Antibody variants against 8-oxo-dGTP diphosphatase

The target was 8-oxo-dGTP diphosphatase: MLEKPITTVVAGIVFNARGEVLLSSRPAGKAYAGYWEFAGGKVEQGETLLAALQREFHEELGIDIQHADLWQEKIHAYEHATVHLHFFVVLPTDWSGELKAREGQQWAWQSPQNYTVAPMLPANAALLAEIGEFARQQNFQAA

The starting antibody Fv, numbered sequentially along each chain, was: VH: QVQLVQSGAEVKKPGSSVKVSCKASGGTSDNLFIHWVRQAPGQGLEWIGRINLLLGLTNYNQKFKGRATITADKSTSTAYMELSSLRSEDTAVYYCARREFEDGTVKTYWGQGTLVTVSS VL: QIQLTQSPSSLSASVGDRVTITCSASSSVQVIYWYQQKPGKAPKAWIYYTSRLQSGVPSRFSGSGSGTDYTLTISSLQPEDFATYYCQQSKDAPWTFGGGTKVEIK

Folding the sequences together gives this model.
């Protein structure tokens, strides 16, 4: 029965007004240290998915998410756990505040058409083409 | 507390189209997907596709791409599934379903089903 | 796409019997969901994440498995357990379901 624990995780695909997406690196001393991911974290007892996303971004990066839409879910097996990932899209008008790395991570704005950070967590990397297509459809760039 | 209410049964001729509706209400999840699944008489369950009610983004089982069209009306929280070029093997109960995620649990809620009968 | 094969397709058992239903995936799926369906009704969520019972599901039901091989077990069959049971994966689109196992009470 207890072959691997199942962990519920939220992640945010956060866009800025230029249509760039936010990525952060995993800090030293954690599993997959140095890998880049869409920021987020584990859902706590009694917490909705959106509440968890809001709490994690506030705690980790100092920004406040007002709205987010679930875009994808994926189950992925890592060496020590099975993760049920819930990816939310956060549009530029749906968050506020100024980014600060509060947990020793790095963060970067990335073009969804050409990512320069590496390596990325496998479950996140599988989404890049779809995120790029979504971004083109949103017309983020001002004329 | 999630409720999915579907349109009524339909009788259709081969070659025509059918459009089934699914009105969603209740729930506290931010998961806005509506899935469409059908079940032919005495048979198992077959996924047709899904739509995000807010974003309008769709994903289709390749088997139905070109014949199935899933749409949504955000203002009424209603999803629609249209199947064209109907054949007798399309006779089935068509279900909508919504997966709710809450406090580490996962629950799939189903509409009551819509029987679509394709006969001459 | 990932195919799910359920076995047996049907079974007949007496009240109090232990019943085991298997679900085999064509490739690894990590978790399986189970649904109960009674004649003329929509499927009803029964087990999620392979082994966790939905609220209101009797404790005589259990689920287990990993990788490609999964089971649903009824430890002491009751008359109200007469139904068809389906396994389901959602690791990859399309969602796929097992062919079902019809449980009949002798």
């Amino acid at each position: 029965m207890l072959e691997k624990p199942i962990t519920t995780v939220v992640a945010g695909i956060v866009f800025n007004a230029r249509g760039e997406v936010l990525l952060s690196s995993r800090p030293a001393g954690k599993a997959y240290a140095g890998y880049w991911e869409f920021a987020g974290g584990k859902v706590e007892q009694g917490e909705t998915l959106l509440a968890a996303l809001q709490r994690e971004f506030h705690e980790e990066l100092g920004i406040d998410i007002q709205h987010a839409d679930l875009w994808q879910e994926k189950i992925h097996a890592y060496e020590h756990a099975t993760v049920h990932l819930h990816f939310f899209v956060v549009l530029p008008t749906d968050w506020s505040g100024e980014l600060k790395a509060r947990e020793g991570q790095q963060w970067a704005w990335q073009s969804p058409q050409n990512y320069t950070v590496a390596p990325m967590l496998p479950a996140n990397a599988a989404l890049l083409a779809e995120i790029g297509e979504f971004a083109r459809q949103q017309n983020f760039q001002a004329a | 507390q999630v409720q999915l209410v579907q349109s009524g049964a339909e009788v259709k001729k081969p070659g025509s189209s059918v459009k089934v509706s699914c009105k969603a209400s209740g729930g506290t999840s931010d998961n806005l997907f509506i899935h469409w699944v059908r079940q032919a008489p005495g048979q198992g369950l077959e996924w047709i596709g899904r739509i995000n009610l807010l974003l309008g983004l769709t994903n289709y089982n390749q088997k139905f791409k070109g014949r199935a069209t899933i749409t949504a009306d955000k203002s009424t929280s209603t999803a629609y599934m249209e199947l064209s070029s109907l054949r007798s093997e399309d006779t089935a109960v068509y279900y909508c379903a919504r997966r709710e995620f809450e406090d580490g649990t996962v629950k799939t809620y189903w509409g009551q089903g819509t029987l679509v009968t394709v006969s001459s | 796409q990932i195919q799910l094969t359920q076995s047996p397709s049907s079974l007949s058992a007496s009240v109090g019997d232990r019943v085991t239903i298997t679900c085999s995936a064509s490739s690894s799926v990590q978790v399986i969901y189970w649904y109960q369906q009674k004649p003329g009704k929509a499927p009803k969520a029964w087990i999620y994440y392979t082994s966790r019972l939905q609220s209101g599901v009797p404790s005589r039901f259990s689920g287990s498995g990993s990788g490609t091989d999964y089971t649903l077990t009824i430890s002491s069959l009751q008359p109200e357990d007469f139904a068809t049971y389906y396994c389901q994966q959602s690791k990859d689109a399309p969602w796929t379901f097992g062919g079902g196992t019809k449980v009949e009470i002798k």

Every structure and every gain or loss described here was computed, not measured.

The first variant put isoleucine in place of heavy Leu55, which lay against target Asp69, and threonine in place of heavy Phe101, which sat among target Leu49, Leu70, Glu73, His84 and His86. Together they lowered predicted affinity, and the start remained the incumbent, or best design so far. The variant could not be placed reliably on the target. Threonine was probably too small to replace the ring, though isoleucine may have contributed.

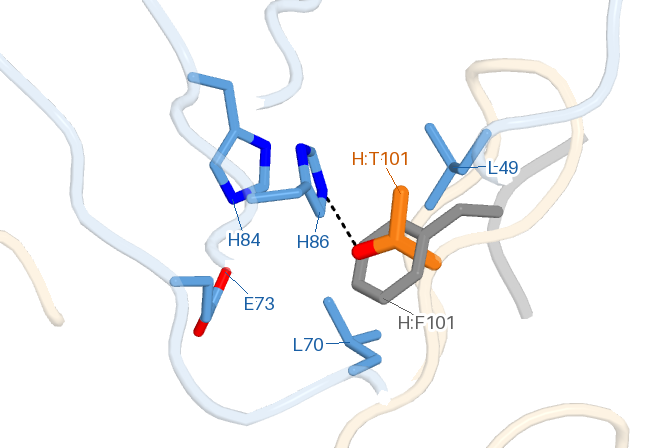
Threonine in place of heavy Phe101 near target Leu70, Glu73, His84 and His86, with the old side chain gray, the new one orange and target residues blue. Each close-up shows one of several predicted models, with close polar atoms joined by dashes; a bond that most other predictions lack is treated as absent in the text.

Next came serine in place of light Gln30, which rested on target Ile75, and aspartate in place of light Lys91, which grazed it. This variant outperformed the incumbent in predicted binding, and both mutations were kept. Light Ser30 retained the contact and hydrogen-bonded to the backbone of target Ala77, while light Asp91 stayed peripheral. Elsewhere, heavy Leu55 reached target Trp71 and light Ser51 bonded to target Glu3. A short hydroxyl side chain plausibly suited the strand backbone, but neither mutation was tested alone.

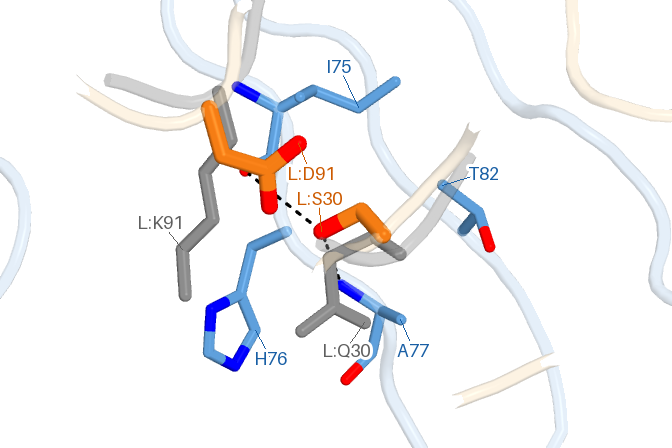
Serine in place of light Gln30 and aspartate in place of light Lys91, with target Ile75, His76 and Ala77.

Methionine in place of light Tyr49 was paired with phenylalanine in place of light Ser51. The tyrosine had touched target Ile6, Ile75 and His84, hydrogen-bonding to the histidine, and the serine had bonded to target Glu3. The binder showed a large loss in computed affinity. No dependable complex emerged, but losing both hydrogen-bonding hydroxyls was a likely cause.

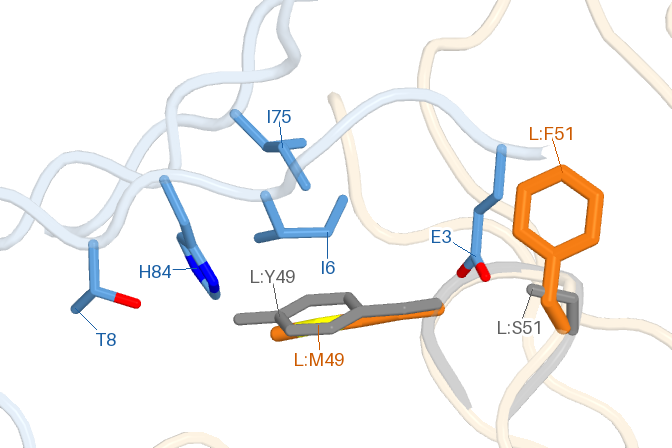
Methionine in place of light Tyr49 and phenylalanine in place of light Ser51, overlaid on the earlier pose near target Glu3, Ile6 and His84.

Another variant carried tryptophan in place of heavy Leu57, which skimmed target Trp71 and Gln137, and tyrosine in place of heavy Asp103, which bonded to the backbone of target Gly46. The pair greatly improved predicted affinity and joined the incumbent. Heavy Trp57 spread across target Trp71 and the helix residues Glu130, Glu133, Phe134 and Gln137, hydrogen-bonding to Glu130. Heavy Tyr103 lay along target Val43, Glu44 and Gln45. Heavy Arg50 also bonded to target Gln72, the heavy Leu55 backbone bonded to target Gln138, and heavy Arg99 formed a salt bridge with target Glu73. The broad indole probably covered surface that leucine could hardly reach, although the tyrosine may have shared the credit.

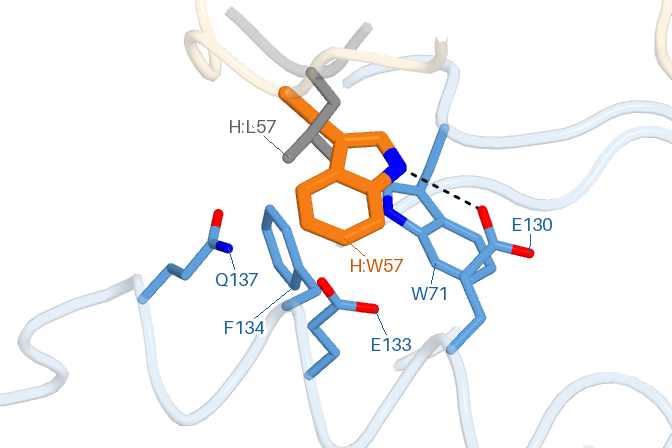
Tryptophan in place of heavy Leu57, with target Trp71, Glu130, Phe134 and Gln137.

Leucine in place of heavy Asp30 came with serine in place of heavy Asn59. The aspartate had touched target Phe88 and shared a backbone hydrogen bond with target Leu70, while the asparagine bonded to target Glu130. These mutations sharply lowered modelled affinity. The leucine met target Leu50 and Phe88, but the serine made no lasting contact, and heavy Trp57 lost its packing against target Glu130 and Gln137. The new hydrophobic contact apparently could not offset a looser hold on the helix.

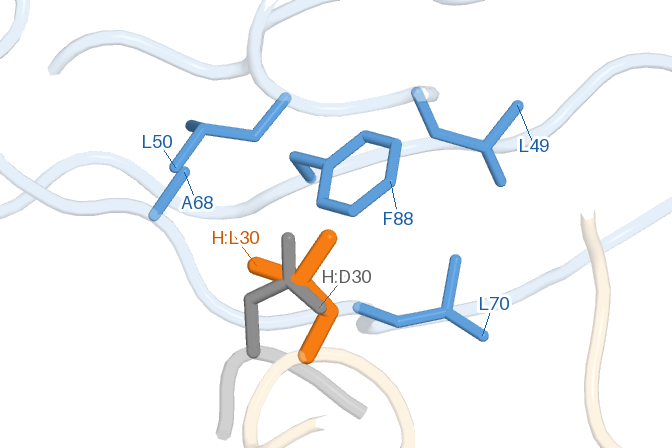
Leucine in place of heavy Asp30, with target Leu50, Leu70 and Phe88.

The next mutations were lysine in place of heavy Trp57, which spanned target Trp71 and the helix, and aspartate in place of heavy Glu102, which brushed target Thr8 and Leu49. Predicted binding fell far short of the incumbent's. The lysine made only a salt bridge with target Glu130, and the aspartate had no stable partner. A charge pair seemed a poor substitute for broad aromatic packing.

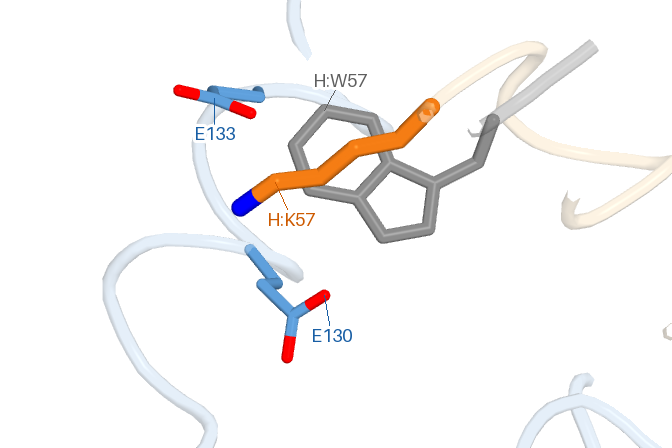
Lysine in place of heavy Trp57 near target Glu130 and Glu133, with the old binder overlaid on the new pose.

Phenylalanine in place of heavy Trp57, on the same patch, was combined with asparagine in place of light Ser30 and tyrosine in place of light Arg52. The serine had lined target Ile75 through Ala77, and the arginine had touched target Ile6. The binder showed a loss in expected affinity. Phenylalanine reached only target Gln137, asparagine bonded to the target backbone at Ile75 instead of Ala77, and tyrosine found no steady partner. The smaller ring's reduced reach suggested that aromatic character alone was insufficient.

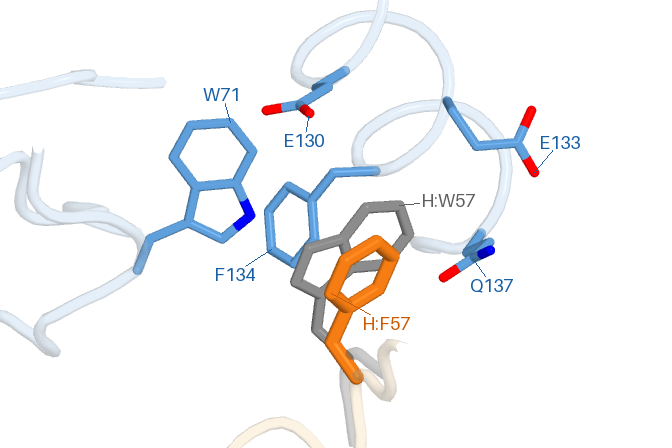
Phenylalanine in place of heavy Trp57, with target Trp71, Phe134 and Gln137.

Serine in place of heavy Asp30 came with lysine in place of heavy Gly104 and leucine in place of light Tyr49. On the target, the aspartate had engaged Leu70 and Phe88, the glycine backbone Thr8, and the tyrosine Ile6, Ile75 and His84. The set weakened predicted affinity. The antibody shifted, leaving serine just touching target Leu70, lysine against target Ile6 and leucine on target Ile75 alone. New polar contacts from heavy Arg50, Asn52 and Thr58 apparently did not repay the lost bond to target His84 and the lost packing of heavy Phe33.

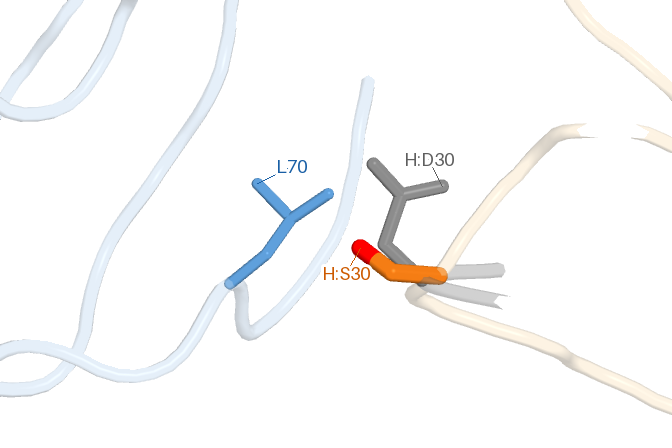
Serine in place of heavy Asp30 near target Leu70, with the old binder overlaid on the new pose.

The heavy chain then received glutamate in place of Asp30, glycine in place of Arg99 and aspartate in place of Glu102. The old residues had, respectively, contacted target Leu70 and Phe88, paired with target Glu73, and brushed target Thr8 and Leu49. This greatly lowered computed affinity. The new glutamate bonded to target Thr48 and the backbone of target Leu49 and Leu50, but the other two made no stable contact. Heavy Phe101 lost target Leu70 and heavy Gly104 lost target Thr8, perhaps because the added glycine loosened CDR-H3.

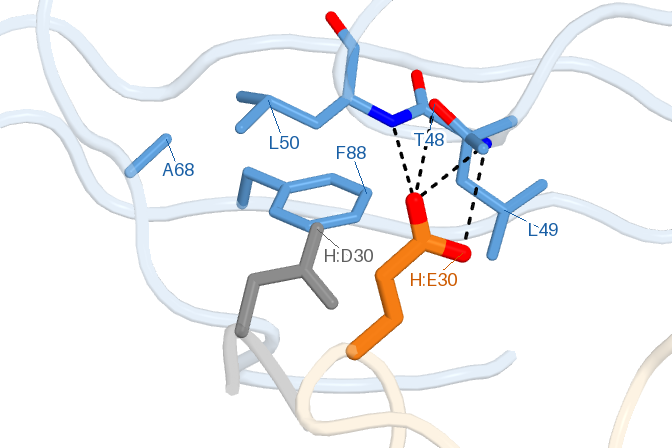
Glutamate in place of heavy Asp30, with target Thr48, Leu49 and Leu50.

Tyrosine in place of heavy Leu55 accompanied tryptophan in place of heavy Arg99 and alanine in place of light Val31. On the target, the leucine had nestled among Asp69, Trp71, Val89 and Phe134, the arginine had paired with Glu73, and the valine had rested on Ile75. The variant underperformed the incumbent by a wide margin in predicted binding. Tyrosine met target His67, Asp69 and Leu91, tryptophan had no steady partner, and alanine scarcely reached target Ile75. Heavy Asp30 also lost its contacts, so the cost was probably spread over several sites.

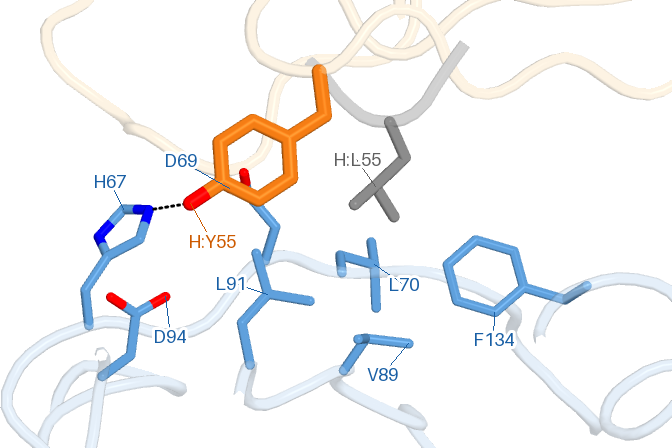
Tyrosine in place of heavy Leu55, with target His67, Asp69, Leu91 and Phe134.

The light chain next took tryptophan in place of Ser30, which bonded to the backbone of target Ala77, and serine in place of Tyr49, which covered target Ile6, Ile75 and His84. The binder showed a steep loss in predicted affinity. Its placement was uncertain, but crowding at the small site and a gap at the large one were plausible causes.

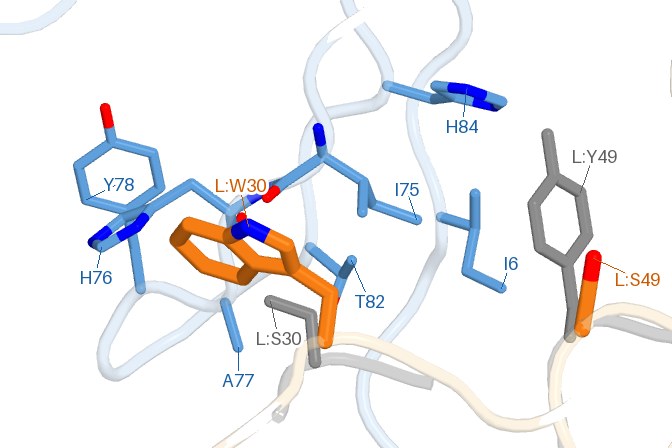
Tryptophan in place of light Ser30 and serine in place of light Tyr49, overlaid on the earlier pose near target Ile75, Ala77 and His84.

Arginine in place of heavy Trp57 was tried with leucine in place of heavy Arg99 and tyrosine in place of light Arg52. The old residues had contacted the target's Trp71 and helix, Glu73, and Ile6, respectively. The combination severely weakened modelled affinity. No trustworthy structure was available to explain this, though it fitted the other losses seen without the indole.

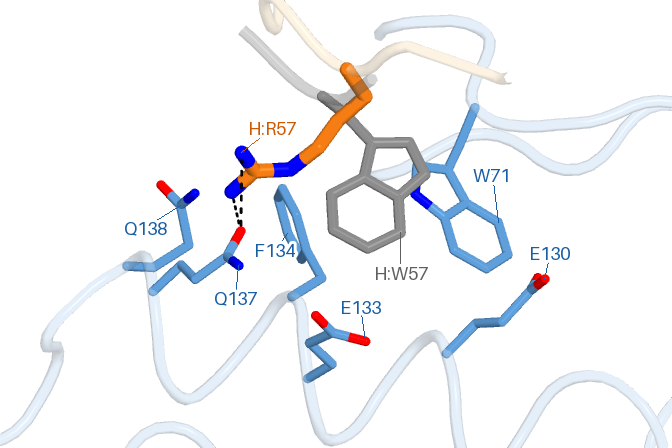
Arginine in place of heavy Trp57, with target Trp71, Glu130, Glu133 and Phe134.

Lysine in place of heavy Phe101, whose ring met target Leu70, Glu73, His84 and His86, came with asparagine in place of light Ser51, the partner of target Glu3. They lowered predicted affinity greatly. The complex could not be modelled with confidence. Burying a charge where the ring had been was probably costly, even beside a glutamate.

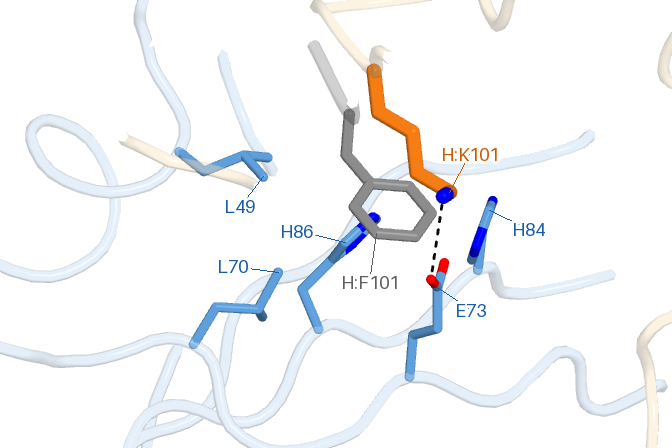
Lysine in place of heavy Phe101, with target Leu70, Glu73, His84 and His86.

Another heavy-chain variant had arginine in place of Leu32, serine in place of Leu54 and tyrosine in place of Phe101. The first leucine had no lasting contact, the second grazed target Asp69, and the ring sat against target Leu70, Glu73, His84 and His86. The variant outperformed the incumbent in predicted binding and replaced it. Tyrosine preserved the ring contacts and hydrogen-bonded to target Glu73, serine bonded to target Asp69, and arginine stayed unengaged. Heavy Glu102 gained contacts with target Thr48 and Leu49, while heavy Arg99 lost its salt bridge. Hydroxyls facing carboxylates plausibly helped, though no mutation was isolated.

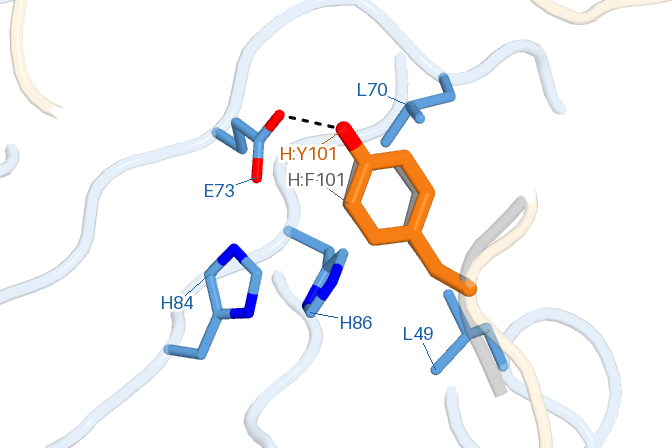
Tyrosine in place of heavy Phe101, with target Leu70, Glu73, His84 and His86.

That variant was the best overall, with predicted binding far better than the start's: VH: QVQLVQSGAEVKKPGSSVKVSCKASGGTSDNRFIHWVRQAPGQGLEWIGRINLSLGWTNYNQKFKGRATITADKSTSTAYMELSSLRSEDTAVYYCARREYEYGTVKTYWGQGTLVTVSS VL: QIQLTQSPSSLSASVGDRVTITCSASSSVSVIYWYQQKPGKAPKAWIYYTSRLQSGVPSRFSGSGSGTDYTLTISSLQPEDFATYYCQQSDDAPWTFGGGTKVEIK

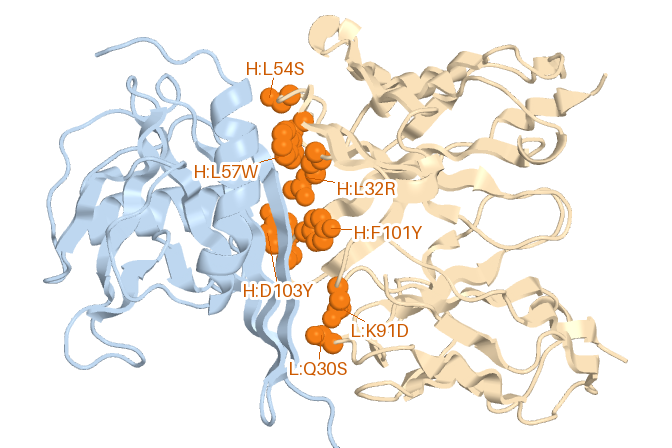
The final complex, with the target pale blue, the binder pale orange and side chains that differ from the start as orange spheres.

The predictions favored three aromatic anchors: tryptophan at heavy 57 across target Trp71 and the neighboring helix, tyrosine or phenylalanine at heavy 101 against target Leu70, Glu73, His84 and His86, and tyrosine at light 49 by target Ile6, Ile75 and His84. Around them, the best design used small hydrogen-bonding residues, with serine at heavy 54, light 30 and light 51 and asparagine at heavy 59. It kept aliphatic packing at heavy Leu55 and light Val31, set heavy Glu102 and Tyr103 by the target loop around Thr48, and paired light Arg52 with target Glu3.

The predictions disfavored variants that shrank an anchor or gave it a charge, or put bulky rings at light 30, light 51 or heavy 55. Variants replacing heavy Asp30 or Arg99 also lost, although neither residue was a main contact in the final model. Because every variant carried several mutations, these preferences were firmer for combinations than for any single position.